Biochemist: The site on this archaeal MazG nucleotide pyrophosphohydrolase is mostly helical, with greasy side chains lying among acidic ones and a lysine. How does a binder cover the nonpolar surface while accommodating those charges? The starting point is a 78-residue minibinder.

The target sequence is MNDQQAAVADFVETYDLETPPEFRLLDLVSEVGELAKDANTSTEYGTEPEELALASDEIGDVLFATLALADSLDIDAEAALEEALEKYERRMDADETPGSAE

The starting binder is SSIPEDEEAIRQMVYMMVAILDHVGNGEYRDAMAVLDGLQAAHARAAAEITDPQLRRHLAKVEKGANDMEIVVSGNLQ

Computed backbone of the complex, before any changes:
Amino acid sequence: MNDQQAAVADFVETYDLETPPEFRLLDLVSEVGELAKDANTSTEYGTEPEELALASDEIGDVLFATLALADSLDIDAEAALEEALEKYERRMDADETPGSAE
Amino acid sequence: SSIPEDEEAIRQMVYMMVAILDHVGNGEYRDAMAVLDGLQAAHARAAAEITDPQLRRHLAKVEKGANDMEIVVSGNLQ
Repeated sequence: MNDQQAAVADFVETYDLETPPEFRLLDLVSEVGELAKDANTSTEYGTEPEELALASDEIGDVLFATLALADSLDIDAEAALEEALEKYERRMDADETPGSAE
Repeated sequence: SSIPEDEEAIRQMVYMMVAILDHVGNGEYRDAMAVLDGLQAAHARAAAEITDPQLRRHLAKVEKGANDMEIVVSGNLQ
């Protein structure tokens, strides 16, 4: 578990915010919904894409919710990200080879 | 109602929120609005019955999420 996930877990314990994973998922879904709303409203629903405006604290809220969810499921988020990156690299290498089946 | 029953009601609302996101991701905004209407009705019923402070914090989060999703969905229906 990385330093950031441990900090989130410590915050949750310190303030007695423990909750079942489904409610961590609720937090994550709600924060992603806020990003979607702000992206749509700032860009006039994609018609002004150069006007995209998202605040750093909104990114922080999504990151917090993701790490809290991972912790509640006993998932090492750093290891999970590394696995995802390895998967994406394999896809990028395969896409450079015409006719790849994988 | 009991706390386990109240938690289950909120859990079902979480899965409705997930369904709305799936519809939005597929560009199915009318279907997303239909689920959102049901979510807002379920939230209203739960808010009238649930008194536990922690569960009410979850309900507030559902309300905020539903309001944000409504803005996204309705804006894309215009």

Structural biologist: Binder helix 1 lies against target E22, F23, L25, L26 and V29, while helix 3 runs along the site from E18 to Y45. All structures and outcomes here are computed, not measured, with changes in binding reflecting how a prediction model rates each variant's interface.

Biochemist: What does E7→K + K64→R do to the binder?

Structural biologist: The variant is predicted to bind worse. In the baseline, binder E7 rests against target F23, and binder K64 forms a salt bridge with target E34. The variant has no reliable placement, and neither mutation can be singled out.

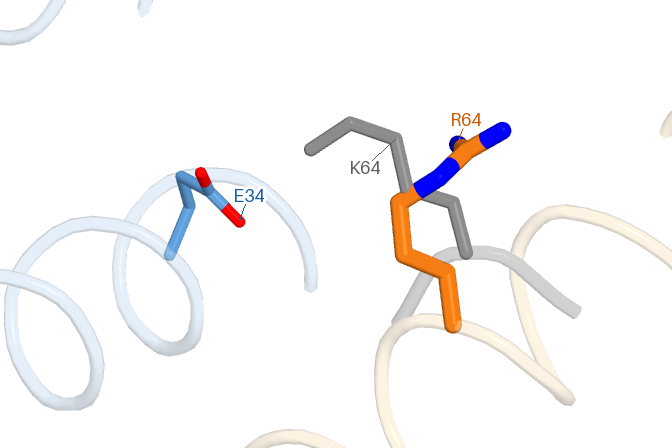
K64→R is shown near target E34, with the old side chain gray, the new one orange and target residues blue. In every panel, a dashed line is a polar contact in that particular model; the text goes by what most predictions agree on, which may be fewer bonds.

Biochemist: What about V72→A, in helix 3?

Structural biologist: It is disfavored by the calculation. Valine sits against target A36 and K37. Alanine's contacts are uncertain, but removing two methyl groups plausibly leaves that patch underfilled.

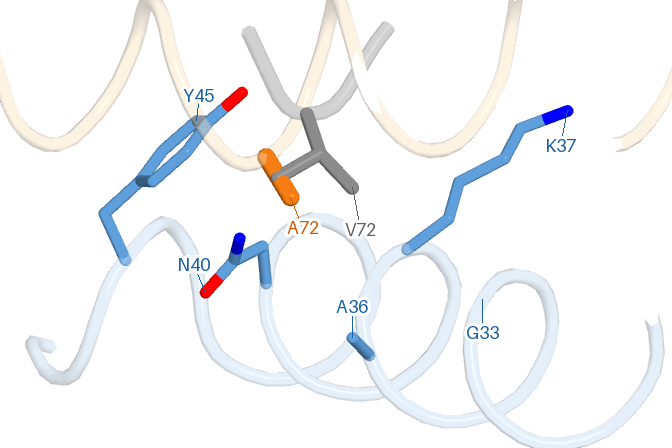
V72→A is shown with target G33, A36, K37, N40 and Y45.

Biochemist: And V14→T, in helix 1?

Structural biologist: This variant is predicted to bind far better and becomes the baseline. Threonine swaps a methyl for a hydroxyl while keeping valine's branched shape and its contacts with target L25 and L26. Elsewhere, binder M17 now reaches target S30, and binder N76 hydrogen-bonds to target N40. The benefit may therefore come from a shift in how the whole binder sits.

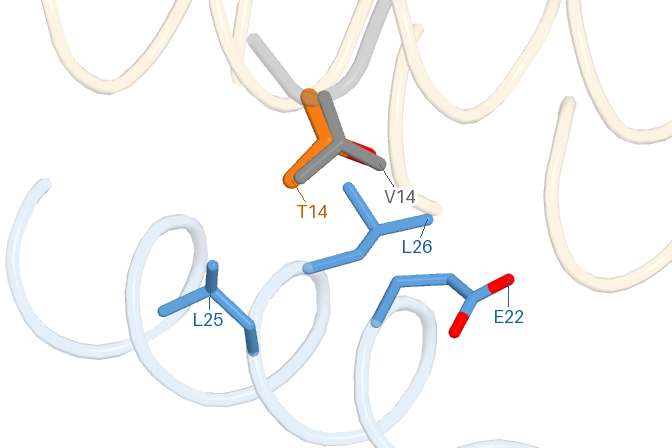
V14→T is shown with target E22, L25 and L26.

Biochemist: With T14 in place, how does N76→L fare?

Structural biologist: It is predicted to be very damaging. Leucine's side chain cannot make the hydrogen bond from this helix 3 position to target N40. That loss is a likely cause, though the modelled complex is too uncertain to confirm it.

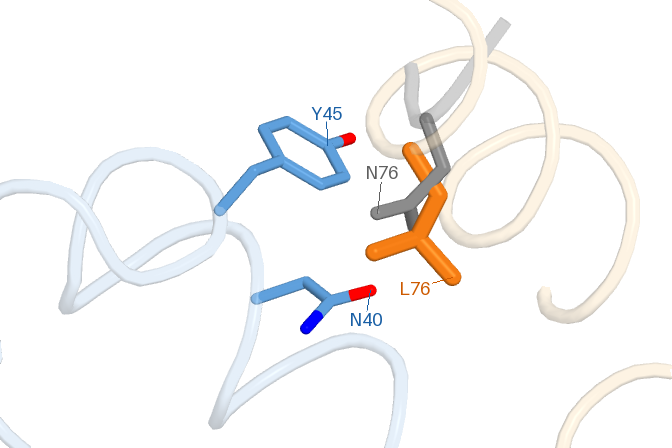
N76→L is overlaid on the earlier design's pose, with target N40 and Y45.

Biochemist: What happens with I71→F, on the same helix?

Structural biologist: The calculation strongly disfavors it. Isoleucine lies against target K37, and its backbone hydrogen-bonds to target Y45. A rigid aromatic ring may fit poorly there, but no dependable arrangement emerges for the variant.

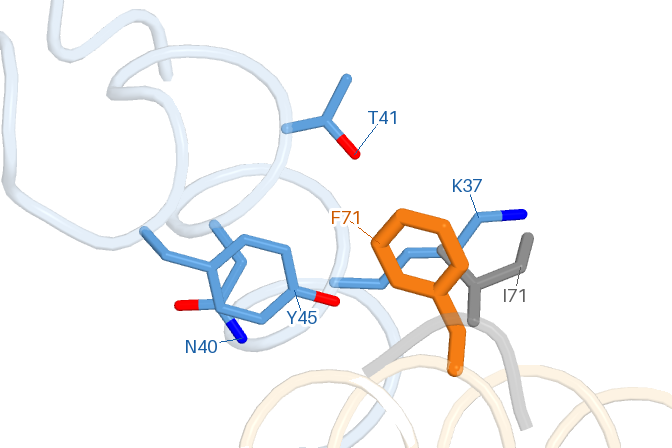
I71→F is shown with target K37, N40, T41 and Y45.

Biochemist: And T14→V + G75→W?

Structural biologist: Together they are predicted to destabilize the complex greatly, leaving the binder's position unresolved. The first undoes the favorable threonine beside target L25 and L26. The second puts a bulky ring in helix 3, where glycine only grazes target Y45. The reversion could account for much of the loss, so tryptophan's share is unknown.

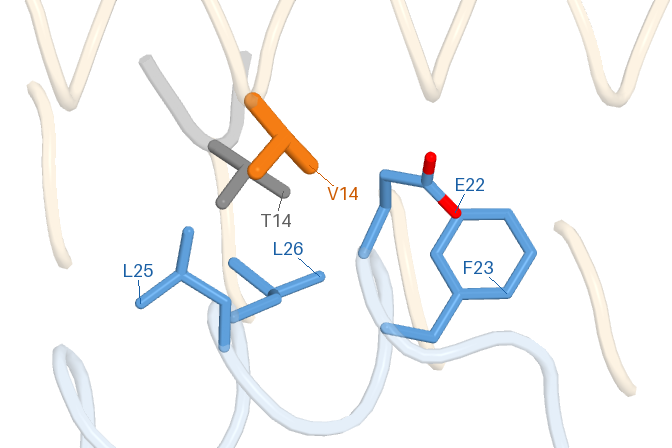
T14→V is shown with target E22, F23, L25 and L26.

Biochemist: How about R11→Q, in helix 1?

Structural biologist: It is predicted to be tolerated, with essentially no change, so the baseline keeps arginine. Glutamine still touches target E22 but gives up the salt bridge, suggesting that this charge pair is dispensable. Binder H58 gains contact with target L26, while binder L21 and Q54 lose theirs with target V29 and E18, respectively.

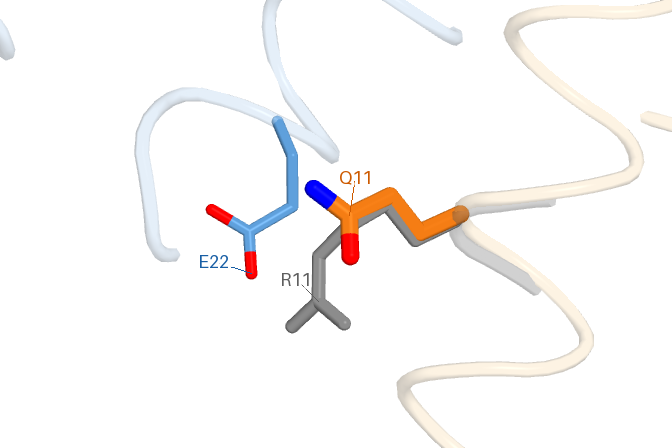
R11→Q is shown beside target E22.

Biochemist: What does M17→V do?

Structural biologist: Much worse binding is predicted. Methionine stretches from helix 1 across target L26, V29 and S30. Short, branched valine probably cannot span that surface, and it suits helices less well, although its own contacts cannot be assigned.

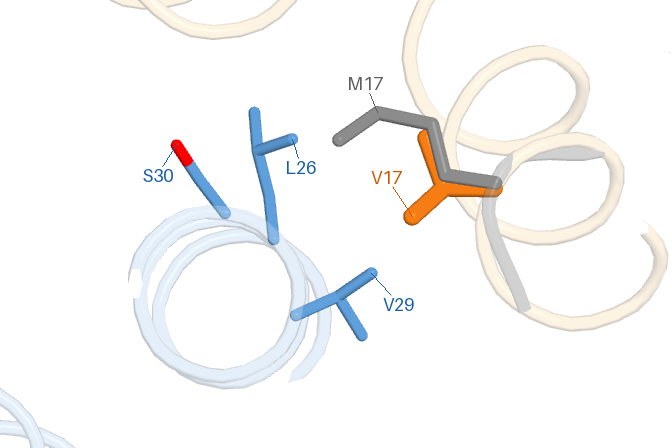
M17→V is overlaid on the earlier design's pose, with target L26, V29 and S30.

Biochemist: And R11→H + G38→D?

Structural biologist: The pair is favored by the calculation, and both mutations enter the baseline. Histidine loses the salt bridge but touches target F23 as well as E22. Binder position 38, in helix 2, has no persistent target contact before or after, though replacing glycine might steady that helix. Either could be responsible. The gain comes despite binder L21 losing contact with target V29, and binder Q54 and H58 losing hydrogen bonds to target E18 and T19.

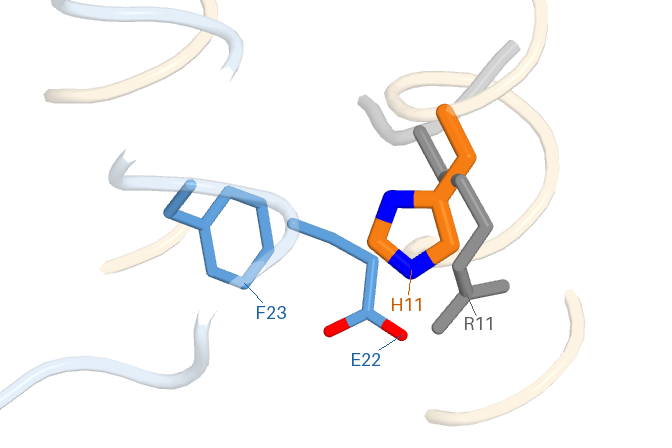
R11→H is shown with target E22 and F23.

Biochemist: What about H58→M, in helix 3?

Structural biologist: It is predicted to destabilize the complex. Methionine keeps the contact with target F23 and adds L26, and binder L55 also settles against F23. However, binder K61 leaves target S30 and switches its salt bridge from target E31 to D27. That rearrangement may cost more than the extra nonpolar contact provides.

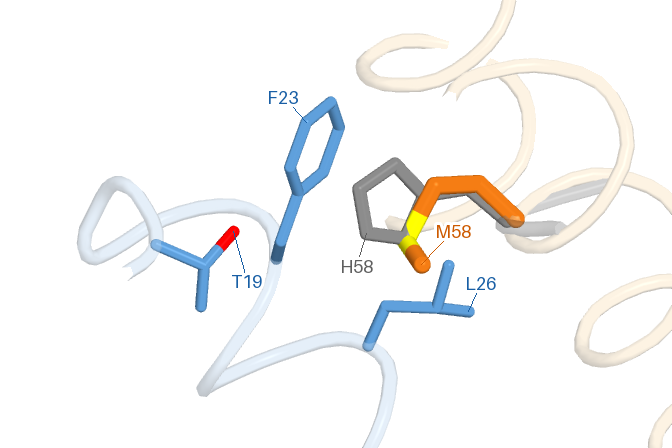
H58→M is shown with target T19, F23 and L26.

Biochemist: How does I71→L compare with the baseline?

Structural biologist: It is predicted to bind far worse. Leucine preserves both the contact with target K37 and the backbone hydrogen bond to target Y45, yet binder N76 loses its bond to target N40. Isoleucine's particular branching may help position this end of helix 3.

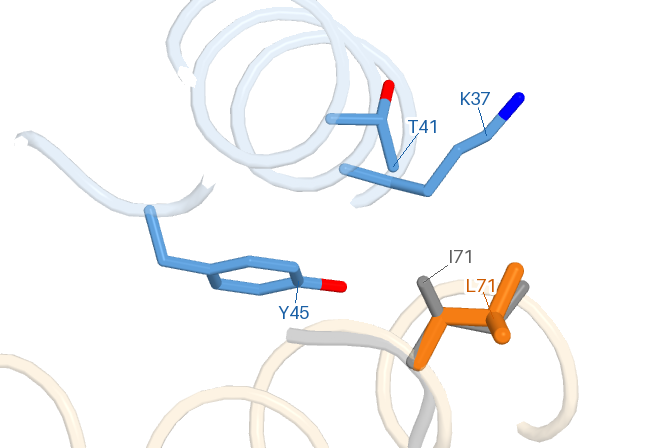
I71→L is shown with target K37, T41 and Y45.

Biochemist: And Y15→H + K61→D?

Structural biologist: That combination is strongly disfavored by the calculation and yields no trustworthy structure of the complex. Binder Y15, in helix 1, only brushes target L25, whereas binder K61 lies across target L26, D27 and S30 and pairs with E31. Aspartate would put a short, negative side chain among acids. That makes it the likelier cause, though the pair does not isolate it.

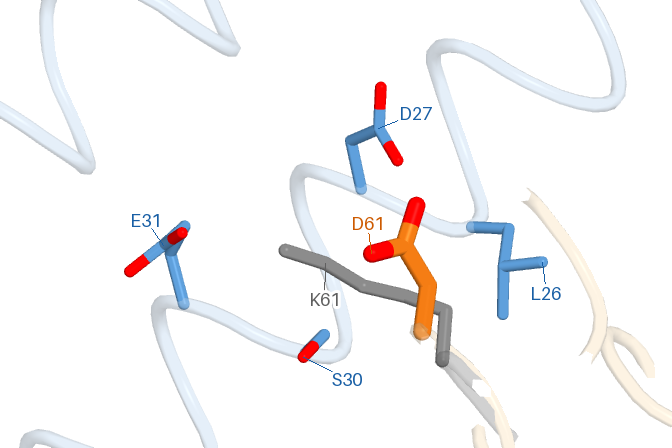
K61→D is shown with target L26, D27, S30 and E31.

Biochemist: What comes of H11→R + T14→I?

Structural biologist: They are predicted to be highly damaging. Arginine restores the salt bridge to target E22 but leaves F23, while isoleucine touches target E22 and F23 in addition to L25 and L26. Binder M17 loses target S30, and binder L21 moves from target V32 to V29. Extra bulk at position 14 may shift helix 1 unfavorably, but the two mutations' effects cannot be separated.

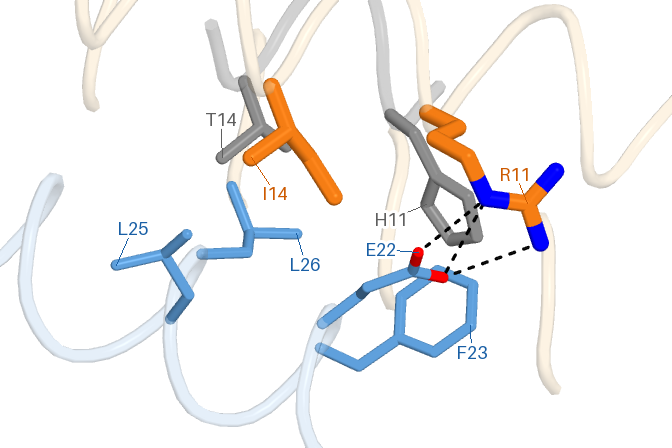
H11→R + T14→I is shown with target E22, F23, L25 and L26.

Biochemist: And L55→W + V72→A, both in helix 3?

Structural biologist: The variant is predicted to bind much worse, and its placement is uncertain. In the baseline, binder L55 skims target F23, and binder V72 covers target A36 and K37. Alanine is already disfavored alone in the starting design, so tryptophan cannot be assigned the whole loss.

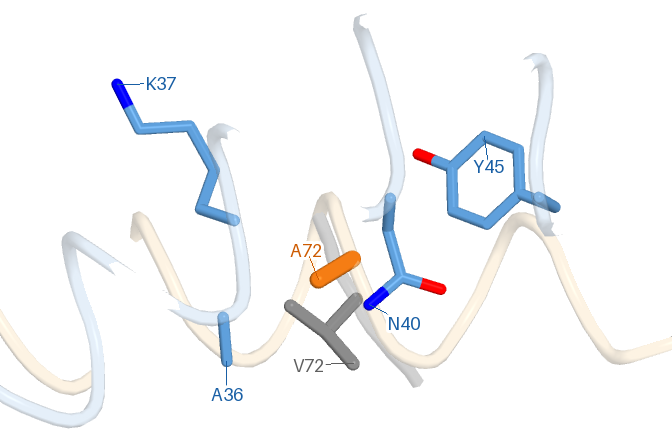
V72→A is overlaid on the earlier design's pose, with target A36, K37, N40 and Y45.

Biochemist: What about L21→V, in helix 1?

Structural biologist: The calculation disfavors it. Leucine reaches target V32, whereas valine makes only a glancing contact with target V29. Both are nonpolar, so reach seems to be what matters.

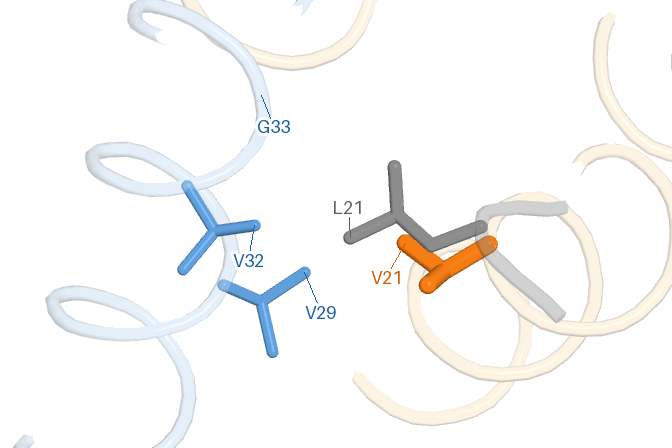
L21→V is shown with target V29, V32 and G33.

Biochemist: How does L55→H + I71→A fare?

Structural biologist: It is predicted to destabilize the complex severely. Histidine loses leucine's faint contact with target F23. Alanine retains the contact with target K37 and the backbone bond to Y45, but the bond from binder N76 to target N40 disappears. That echoes I71→L and suggests a shared cause, although histidine may contribute.

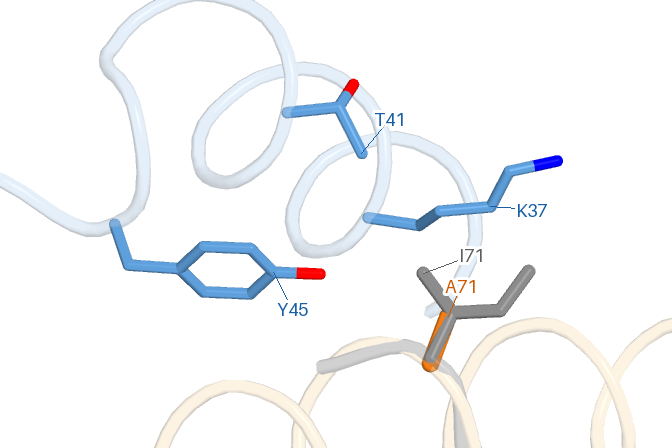
I71→A is shown with target K37, T41 and Y45.

Biochemist: And P4→E?

Structural biologist: It is predicted to be advantageous and joins the baseline. Neither residue makes lasting contact with the target, though distant binder V72 gains contact with target N40. Local contacts do not explain the result. One possibility is that a negative charge suits the start of helix 1.

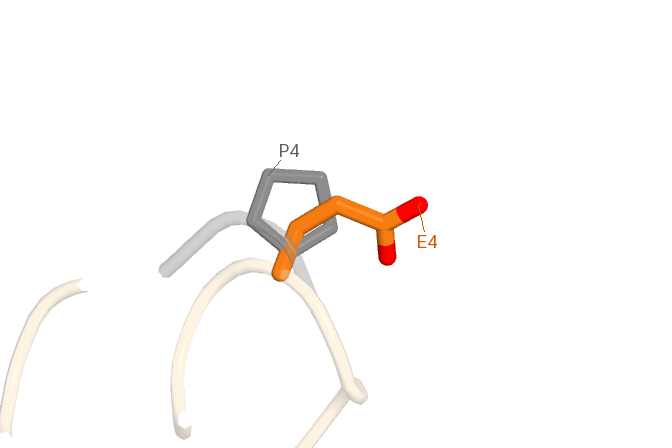
P4→E is shown, with no target residue close enough to be drawn.

Biochemist: What does D68→V do, in helix 3?

Structural biologist: It is heavily disfavored by the calculation. Aspartate touches target E34 and K37, sitting close to the like charge of E34. Valine removes that repulsion but also any attraction to K37, so a polar residue may suit this charged patch better. The variant cannot be placed reliably enough to check.

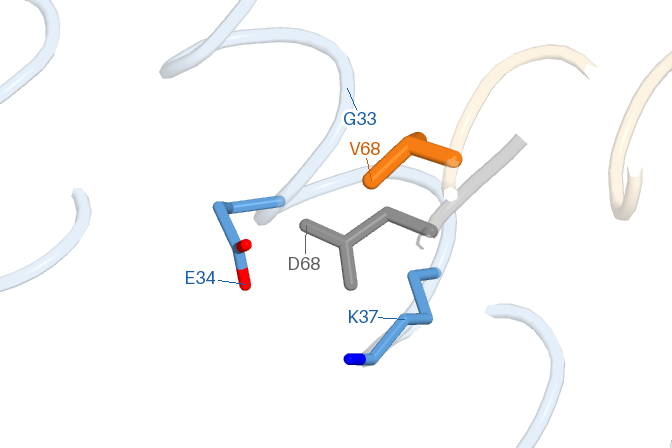
D68→V is shown with target G33, E34 and K37.

Biochemist: Which design comes out best overall?

Structural biologist: The one carrying P4→E + R11→H + V14→T + G38→D. It is predicted to bind far better than the start, with a confidently modelled interface.

Its sequence is SSIEEDEEAIHQMTYMMVAILDHVGNGEYRDAMAVLDDLQAAHARAAAEITDPQLRRHLAKVEKGANDMEIVVSGNLQ

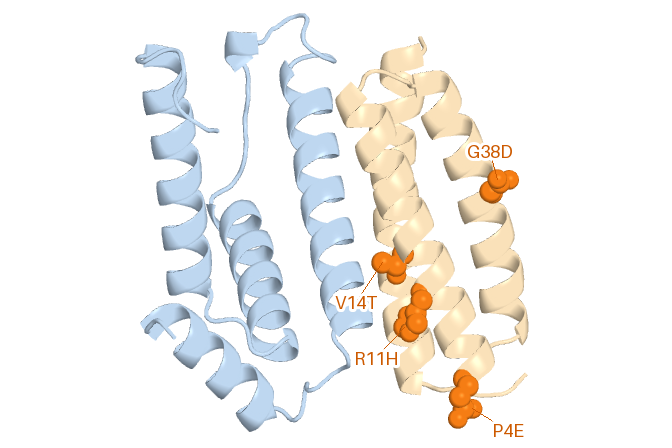
The whole final complex is shown with the target pale blue, the binder pale orange and side chains that differ from the start as orange spheres.

Biochemist: So what does this target want from a binder?

Structural biologist: The predictions favor closely fitted coverage of the target's nonpolar strip, F23, L25, L26, V29 and V32. Binder I10, H11, T14, M17, V18 and L21 supply it from helix 1, with H58 and V62 from helix 3. Small, polar threonine is preferred at 14, and longer side chains than valine at 17 and 21. Position 11 does not appear to need a positive charge.

Along helix 3, the favored design pairs binder K61 and K64 with target E31 and E34, and keeps binder D68 beside target K37. Farther along, the predictions prefer isoleucine at 71, valine at 72, and asparagine at 76 bonded to target N40. Positions outside the interface can help too, as binder E4 suggests.

They argue against shortening the packing residues, reshaping I71, or trading binder H58, D68 or N76 for nonpolar side chains, and, less certainly, against an acid at 61 or more bulk at 14.